An arginine stands on a helix of the target, offering a positive charge beside a patch of nonpolar side chains. The target is a UDP-3-O-[3-hydroxymyristoyl] glucosamine N-acyltransferase non-repeat region domain-containing protein from a marine sediment metagenome, and its partner is an 89-residue minibinder. All structures here are computed rather than measured, so every effect on binding is a prediction.

Target sequence: MEKSLRELAELVEGRIERDGSVKVKGVAKVEEAKKGEITLAISEKFLHKARQSQASAVIVPLGVKDFSKPVIQVKNPRLAFAQVLELFAPQPPRPSGIHWWSPFKSLSLFPKILEFYLPYSS

Starting binder: GYSLEEKFEILKELVERLAKEVEDDIYFYAGLKYSEKYGVEYGEFLVIFDDGSFLLIYLFERRVIIYMNSDEAEKVAKEIKKEFLELLQ

Modelled complex:
């Protein structure tokens, strides 16, 4: 799945600065963000890191101006990041039956998976 | 044994507590949902840290699946697994 920054801004009710036609196909943490990914930066520390990153776009608080990359400015950046994450997230996985199911299709958006089974009542 | 709703409440408290041990100010969501595709109720949990690290957790009757994007999130997920299994014994 691929979305324009403009489409993402509409979803999260945010304001775009710079190129709204940028394509986004995933989310990433700020220190690992690459081309095609949108990341989150709230504090000055992470805003600085986001400027140096390869992220195609950044979700930032209101009041962040003249950022060197395309941004979505929002009132609640963590909530907006959650909304975008859920947009790109795979459908809920199969509840059981993991025989032939490959987790690597899900890993294209989420690099790490931990799976475990719960005990029966004793 | 525990019902799905009871497991949900146990896991909700655990995830929020362990996530807040890493970082005070987090995004935390927990909700029971219904999958039309598979015809089952399930729990969904989402934690987002300040750097964009996250855990996305699906709780089913007999199975937990956690998606993560960082080593730091993975450490939290492993602790969640350990404590949750201990609490359900």

In the starting model, the binder's Asp25 and Asp50 pair with that arginine, Arg78, while its sheet covers the target's Phe81, Ala82 and Leu85. Its fourth strand hydrogen-bonds along the target backbone from Lys112 onward. Each design is made from the running best, initially this binder, and compared with it.

Design 1 is D50F+Y67W+A77T. The binder's loop residue Asp50 touches target Phe46 as well as Arg78, Tyr67 in strand 4 lies against target Pro93, Phe110 and Ile113, and Ala77 in helix 2 grazes target Leu114. The modelled interface deteriorates. All three replacements find new packing, but the salt bridge from position 50 disappears and Trp67 leaves target Pro93, losses that may outweigh the gains.

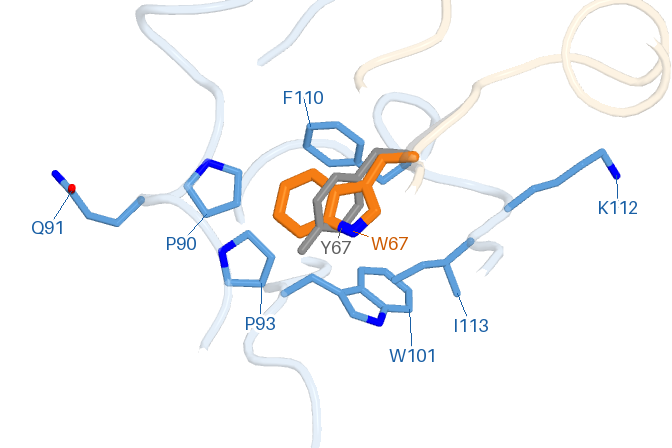
Y67W near target Pro93, Trp101 and Phe110, with the old side chain in gray, the new one in orange and target residues in blue. Dashes in these pictures mark polar contacts in a single prediction; some don't hold up in repeat predictions, and the text doesn't count them.

Design 2, F49N+K81H+L85A, alters Phe49 in strand 2, which scarcely reaches target Leu40, and two helix 2 residues resting on target Phe116, with Lys81 also on target Leu114. The calculation shows little change. His81 keeps only Phe116 and Ala85 has no lasting contact, while binder Glu23 pairs with target Arg78. The lost packing may be minor, or offset.

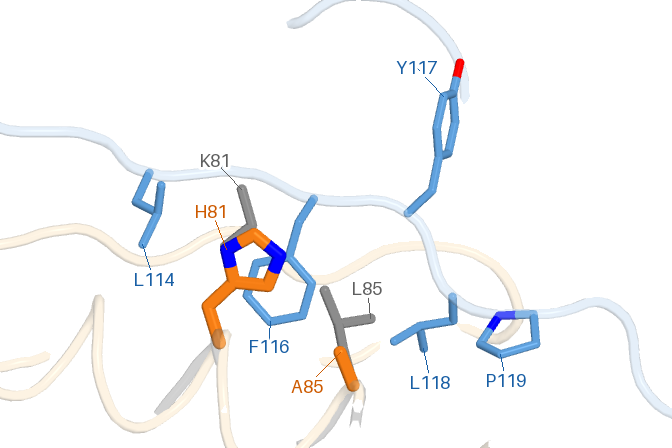
K81H+L85A beside target Leu114 and Phe116.

In design 3, Y38D+I48M+D71W, the outgoing residues are loop Tyr38 on target Arg94 and Pro95, strand 2 Ile48 on target Phe81 and Ala82, and helix 2 Asp71, paired with target Lys112. The combination is disfavored by the calculation. Met48 keeps both partners, but Asp38 leaves Arg94 and Trp71 cannot form the salt bridge. Binder Lys37 also ends up near Arg94, possibly adding repulsion.

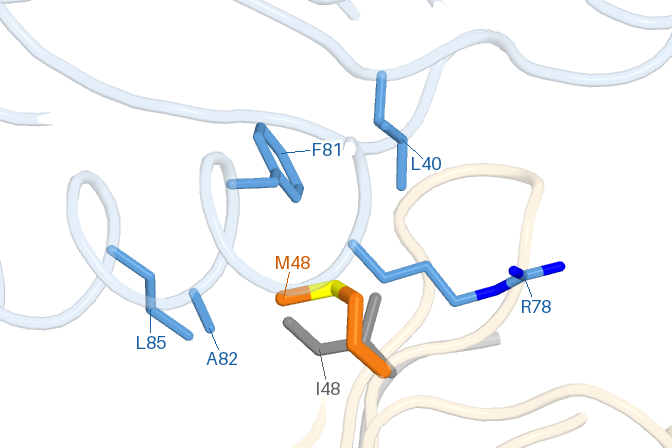
I48M facing target Phe81 and Ala82.

Design 4 carries K7I+L46R+R62K. Lys7 in helix 1 touches target Leu118, Leu46 in strand 2 covers target Ala82 and Leu85, and loop Arg62 leans on target Tyr120 while bonding to the Leu118 backbone. The modelled interface holds about level. Arg46 exchanges nonpolar packing for a salt bridge to target Glu86, Ile7 nearly loses contact, and Lys62 retains only the backbone bond. New polar contacts may balance the lost packing.

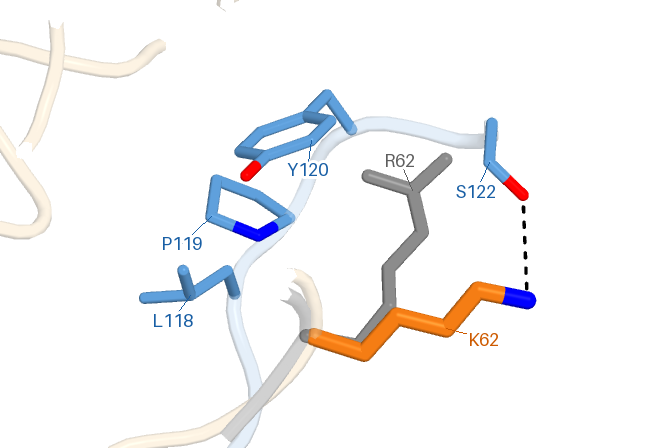
R62K near target Leu118 and Tyr120.

Design 5 makes one substitution, I66L, in strand 4, where isoleucine meets target Leu114 through both backbone and side chain. The calculation has no clear preference. Leu66 keeps these contacts and reaches target Phe116, while binder Met68 slips off Leu114, apparently an even exchange among nonpolar groups.

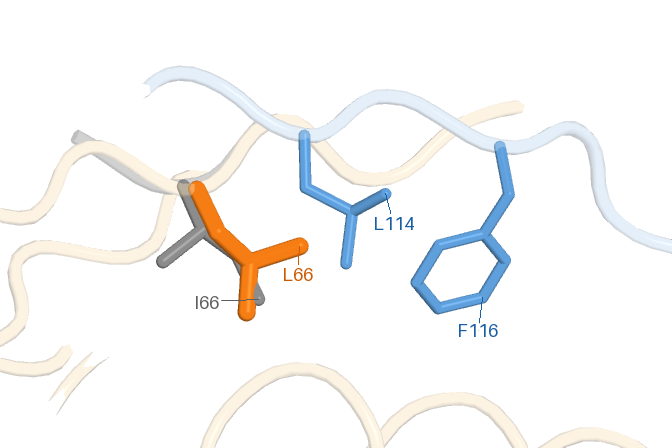
I66L beside target Leu114 and Phe116.

Design 6, I66P+S70N, changes the same isoleucine together with loop Ser70, which touches target Lys29. Here the modelled interface deteriorates. Asn70 keeps its contact and Pro66 retains a backbone bond to target Leu114, but binder Met68 and Lys81 both lose packing on that strand. Proline has no amide hydrogen and fits sheets poorly, so local distortion is a plausible cause.

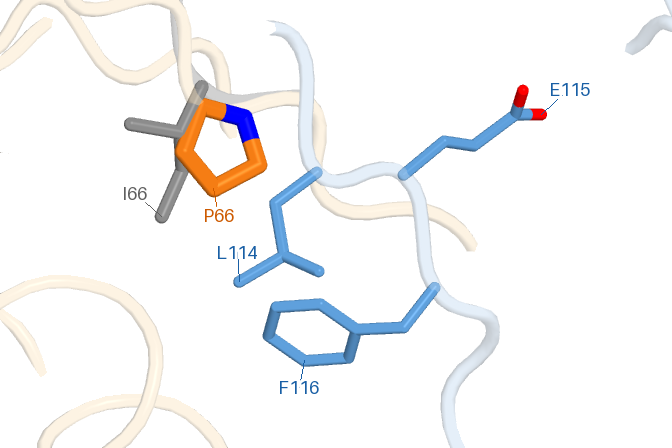
I66P opposite target Leu114, Glu115 and Phe116.

Design 7 is D25I+D51S+S53N. Loop Asp25 holds target Arg78 by a salt bridge and a backbone hydrogen bond, loop Asp51 bonds to the backbone of target Val30 and touches Phe46, and strand 3 Ser53 brushes target Lys29. The calculation strongly disfavors the set. Asn53 gains a hydrogen bond to Lys29, but Ile25 disengages and Ser51 keeps only glancing contacts. Releasing two polar anchors at once probably explains the large effect.

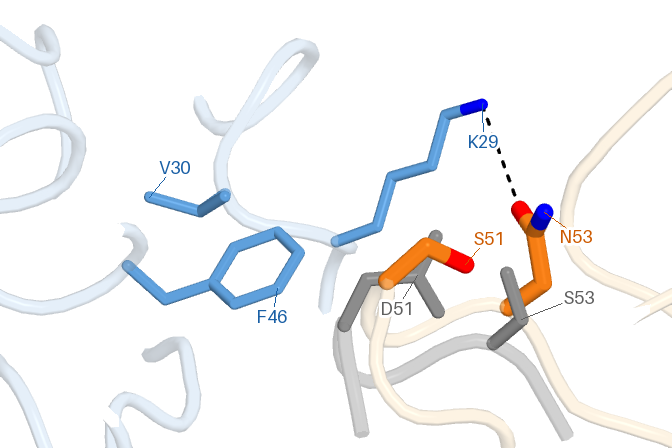
D51S+S53N near target Lys29, Val30 and Phe46.

Design 8, F54Q+I66Y, replaces strand 3 Phe54, which sits on target Leu85 and Phe110, and Ile66, on target Leu114. The modelled interface deteriorates sharply. Gln54 still touches both partners and Tyr66 keeps the backbone bond. The likely cost is a polar amide among nonpolar groups, although the tyrosine may contribute, since binder Lys81 loses its contact with Leu114.

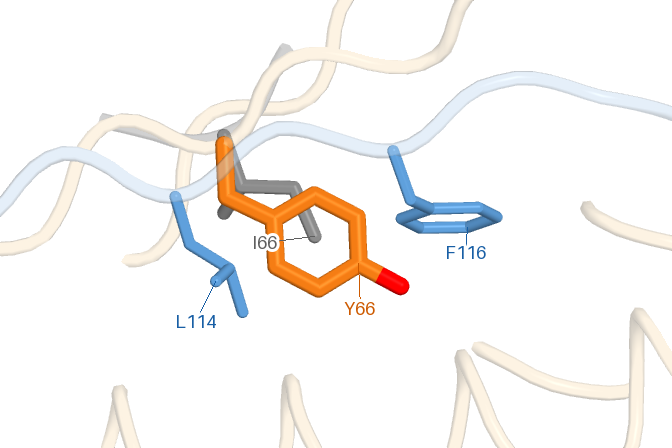
I66Y against target Leu114 and Phe116.

Design 9 introduces N69W in a loop, where asparagine touches target Pro111. This substitution is disfavored by the calculation. Trp69 adds a contact with target Phe104, but binder Phe54 and Tyr67 both lose target Phe110. The large ring seems to gain its contact at the expense of an existing aromatic cluster.

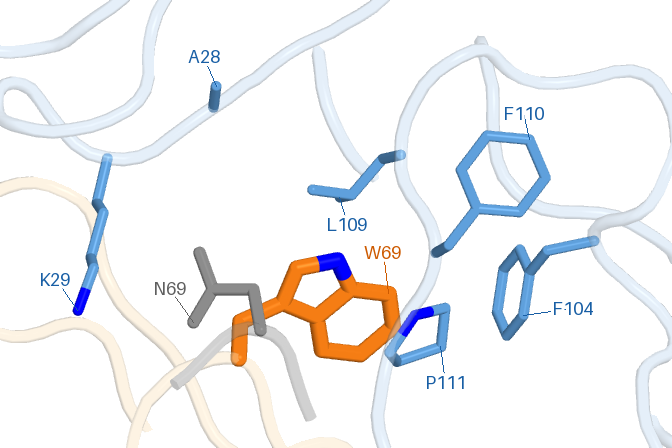
N69W among target Phe104, Phe110 and Pro111.

In design 10, I66W+M68L+D71W, the original Ile66 and Met68 line the target strand from Lys112 to Leu114, and Asp71 pairs with target Lys112. The prediction is essentially unchanged. Both backbone bonds survive, Trp66 reaches target Phe116, and Leu68 and Trp71 take over target Phe110 from binder Phe54 and Tyr67. Keeping that ring covered may compensate for the lost contacts.

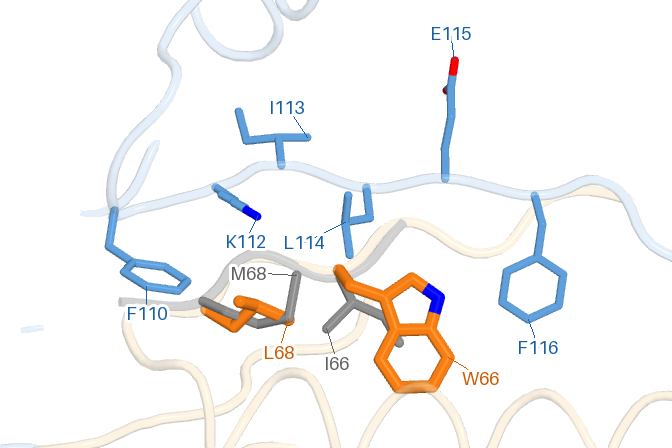
I66W+M68L along target Phe110, Lys112, Leu114 and Phe116.

Design 11 combines Y42F+D71N+K78D. Strand 2 Tyr42 rests on target Pro92, Asp71 pairs with target Lys112, and helix 2 Lys78 skims target Leu114. The modelled interface stays much the same. Phe42 keeps the proline contact and Asn71 hydrogen-bonds to Lys112, suggesting that neither the hydroxyl at 42 nor the charge at 71 is essential.

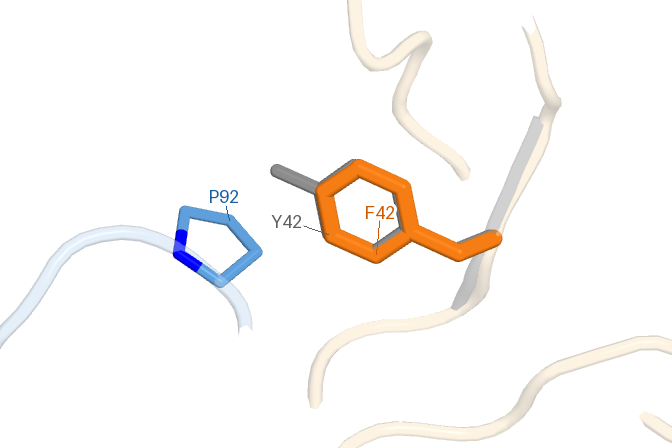
Y42F beside target Pro92.

Design 12, D50E, lengthens the acidic loop residue that touches target Phe46 and Arg78. The modelled interface improves, and this becomes the running best. Glu50 stays on Phe46 but gives up its salt bridge, while binder Glu23 pairs with Arg78. The acids may be better arranged this way, but the Glu23 pair also appears in designs 2 and 9 without a net gain, so the contacts do not fully explain the result.

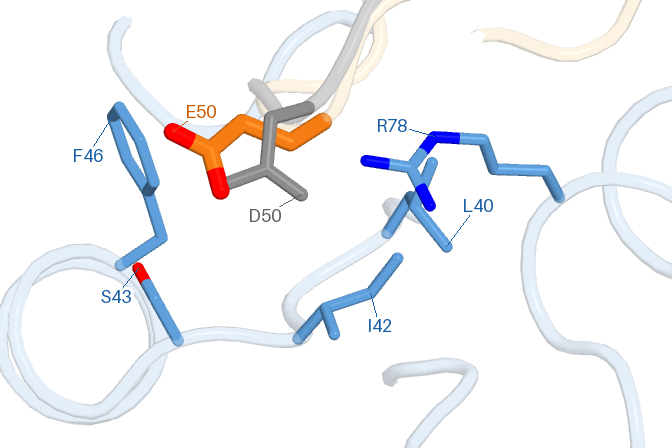
D50E near target Ser43, Phe46 and Arg78.

With Glu50 carried forward, design 13 adds I48L+E74D. Ile48 lies on target Phe81 and Ala82, and helix 2 Glu74 forms a salt bridge with target Lys112. The pair is disfavored by the calculation. Leu48 shifts from Ala82 toward target Arg78, which loses binder Glu23, and Asp74 no longer makes its bridge. Branching and reach may matter even when chemical class is conserved.

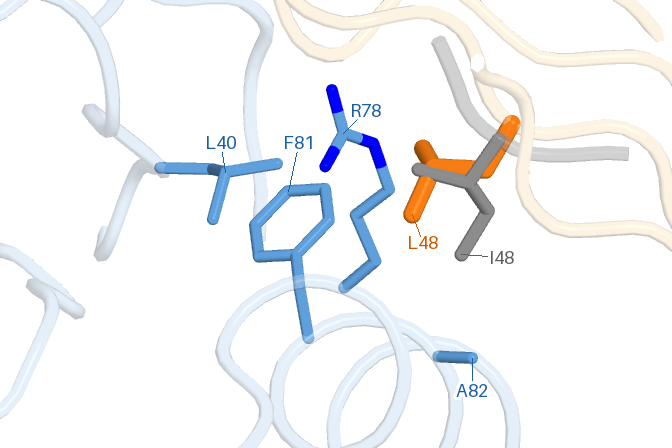
I48L among target Arg78, Phe81 and Ala82.

Design 14 is F54V+F60V+E74Y. Phe54 covers target Leu85 and Phe110, loop Phe60 spans target Pro93 and Pro95, and Glu74 pairs with target Lys112. The modelled interface deteriorates. Val54 keeps its partners with a smaller side chain, Val60 loses Pro93, and Tyr74 touches Lys112 without a complementary charge. Thinner packing and the missing salt bridge could both contribute.

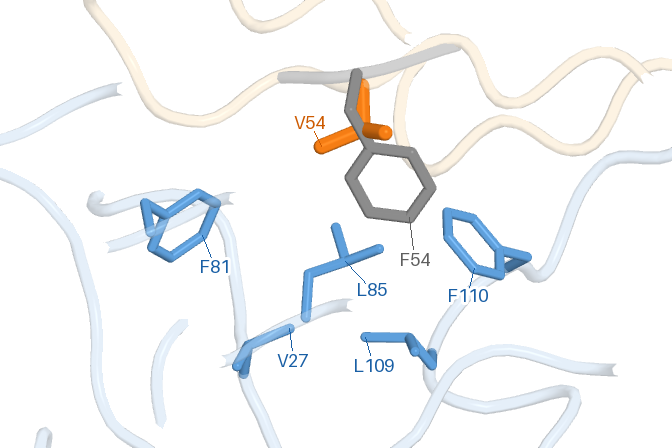
F54V facing target Leu85 and Phe110.

Design 15, Y29K+F60Y+I65V, involves strand 1 Tyr29, which has no persistent target contact, Phe60 on target Pro93 and Pro95, and strand 4 Ile65, also on Pro93. The calculation favors it, and all three substitutions enter the running best. Binder Lys29 pairs with target Glu86, Tyr60 keeps its packing while adding target Arg94 and a hydrogen bond to the Pro93 backbone, and Val65 stays on Pro93. The added polar bonds probably help, though their effects cannot be separated.

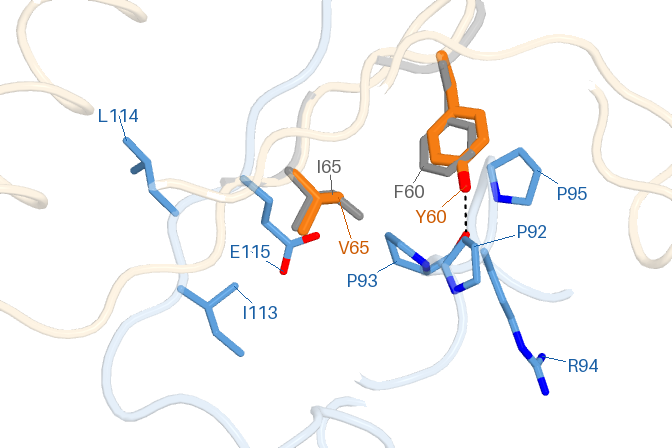
F60Y+I65V beside target Pro93, Arg94 and Pro95.

Design 16 brings G1S+E44Y. The binder's terminal Gly1 hardly meets target Ser122, and strand 2 Glu44 sits close to target Glu86. The modelled interface improves, so both substitutions are kept. Ser1 hydrogen-bonds to the backbone of target Ser121, Tyr44 bonds to Glu86, and binder Ile48 gains target Arg78. Turning repulsion between acids into a hydrogen bond is a likely benefit, though the serine may share the credit.

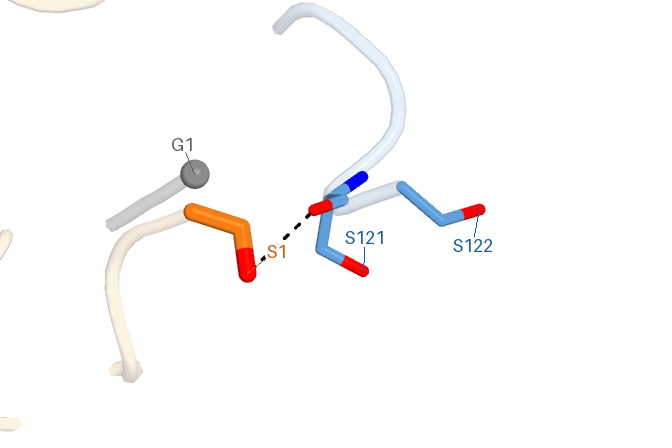
G1S near target Ser121 and Ser122.

Design 17 is Y38L+E50L+K81V. In the running best, Tyr38 spans target Pro93 to Pro95, Glu50 touches target Phe46, and Lys81 lies across target Leu114 and Phe116. The set is disfavored by the calculation. Leu38 trades Pro93 for target Pro92, Val81 loses Leu114, and although Leu50 keeps Phe46, target Arg78 loses its bridge to binder Glu23 and some packing. A loosened network around the arginine may be part of the cost.

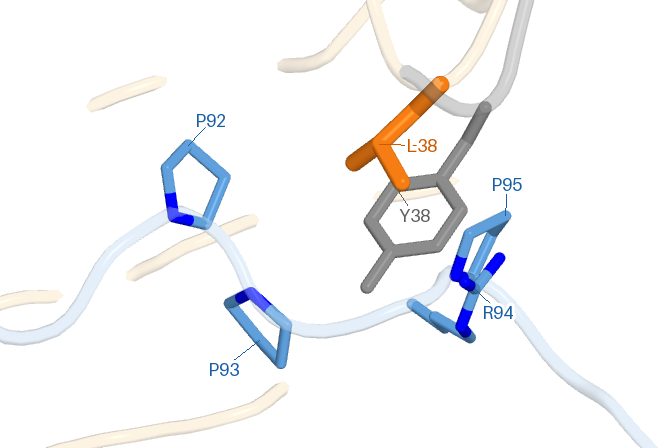
Y38L along target Pro92, Pro93, Arg94 and Pro95.

The overall best is design 16, which carries G1S+Y29K+E44Y+D50E+F60Y+I65V. The calculation strongly favors it over the starting binder and predicts its interface with confidence.

Final binder: SYSLEEKFEILKELVERLAKEVEDDIYFKAGLKYSEKYGVEYGYFLVIFEDGSFLLIYLYERRVVIYMNSDEAEKVAKEIKKEFLELLQ

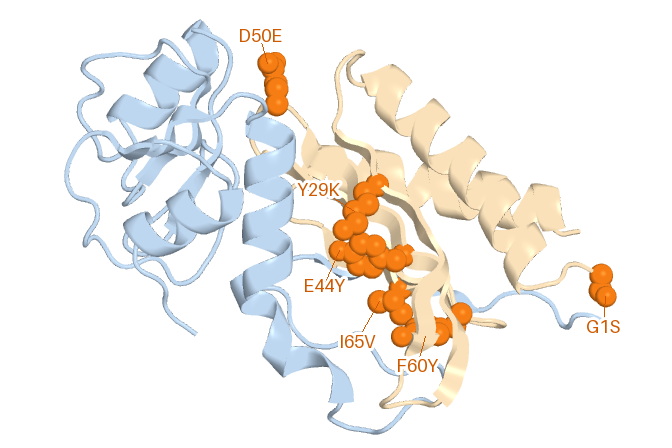
The whole final complex, with the target in pale blue, the binder in pale orange and side chains that differ from the start as orange spheres.

The predictions favor a binder that pairs its backbone with the target's Lys112 to Leu118 stretch through positions 62, 64, 66 and 68, and covers target Phe81, Ala82, Leu85 and Phe110 with nonpolar side chains at 46, 48, 54 and 56. Aromatic residues at binder 38, 58, 60 and 67 line the target's proline-rich loop, with tyrosine at 60 supplying a hydrogen bond too.

Around this packing, the preferred designs match charges. Binder acids at 23 and 25 face target Arg78, with glutamate at 50 nearby and Asp51 on the target's Lys29 and Val30. Binder Glu74 reaches target Lys112, and target Glu86 is met by lysine at 29 and a neutral donor at 44 in place of an acid.

The calculation argues against tryptophan at binder 69 and, on evidence from combined substitutions, against removing the acids at 25 and 51, placing a polar or small residue at 54, putting proline at 66, or breaking the salt bridge from 74. Added bulk brings no predicted gain by itself in these designs, whereas the favored ones adjust polar partners while leaving the packing in place.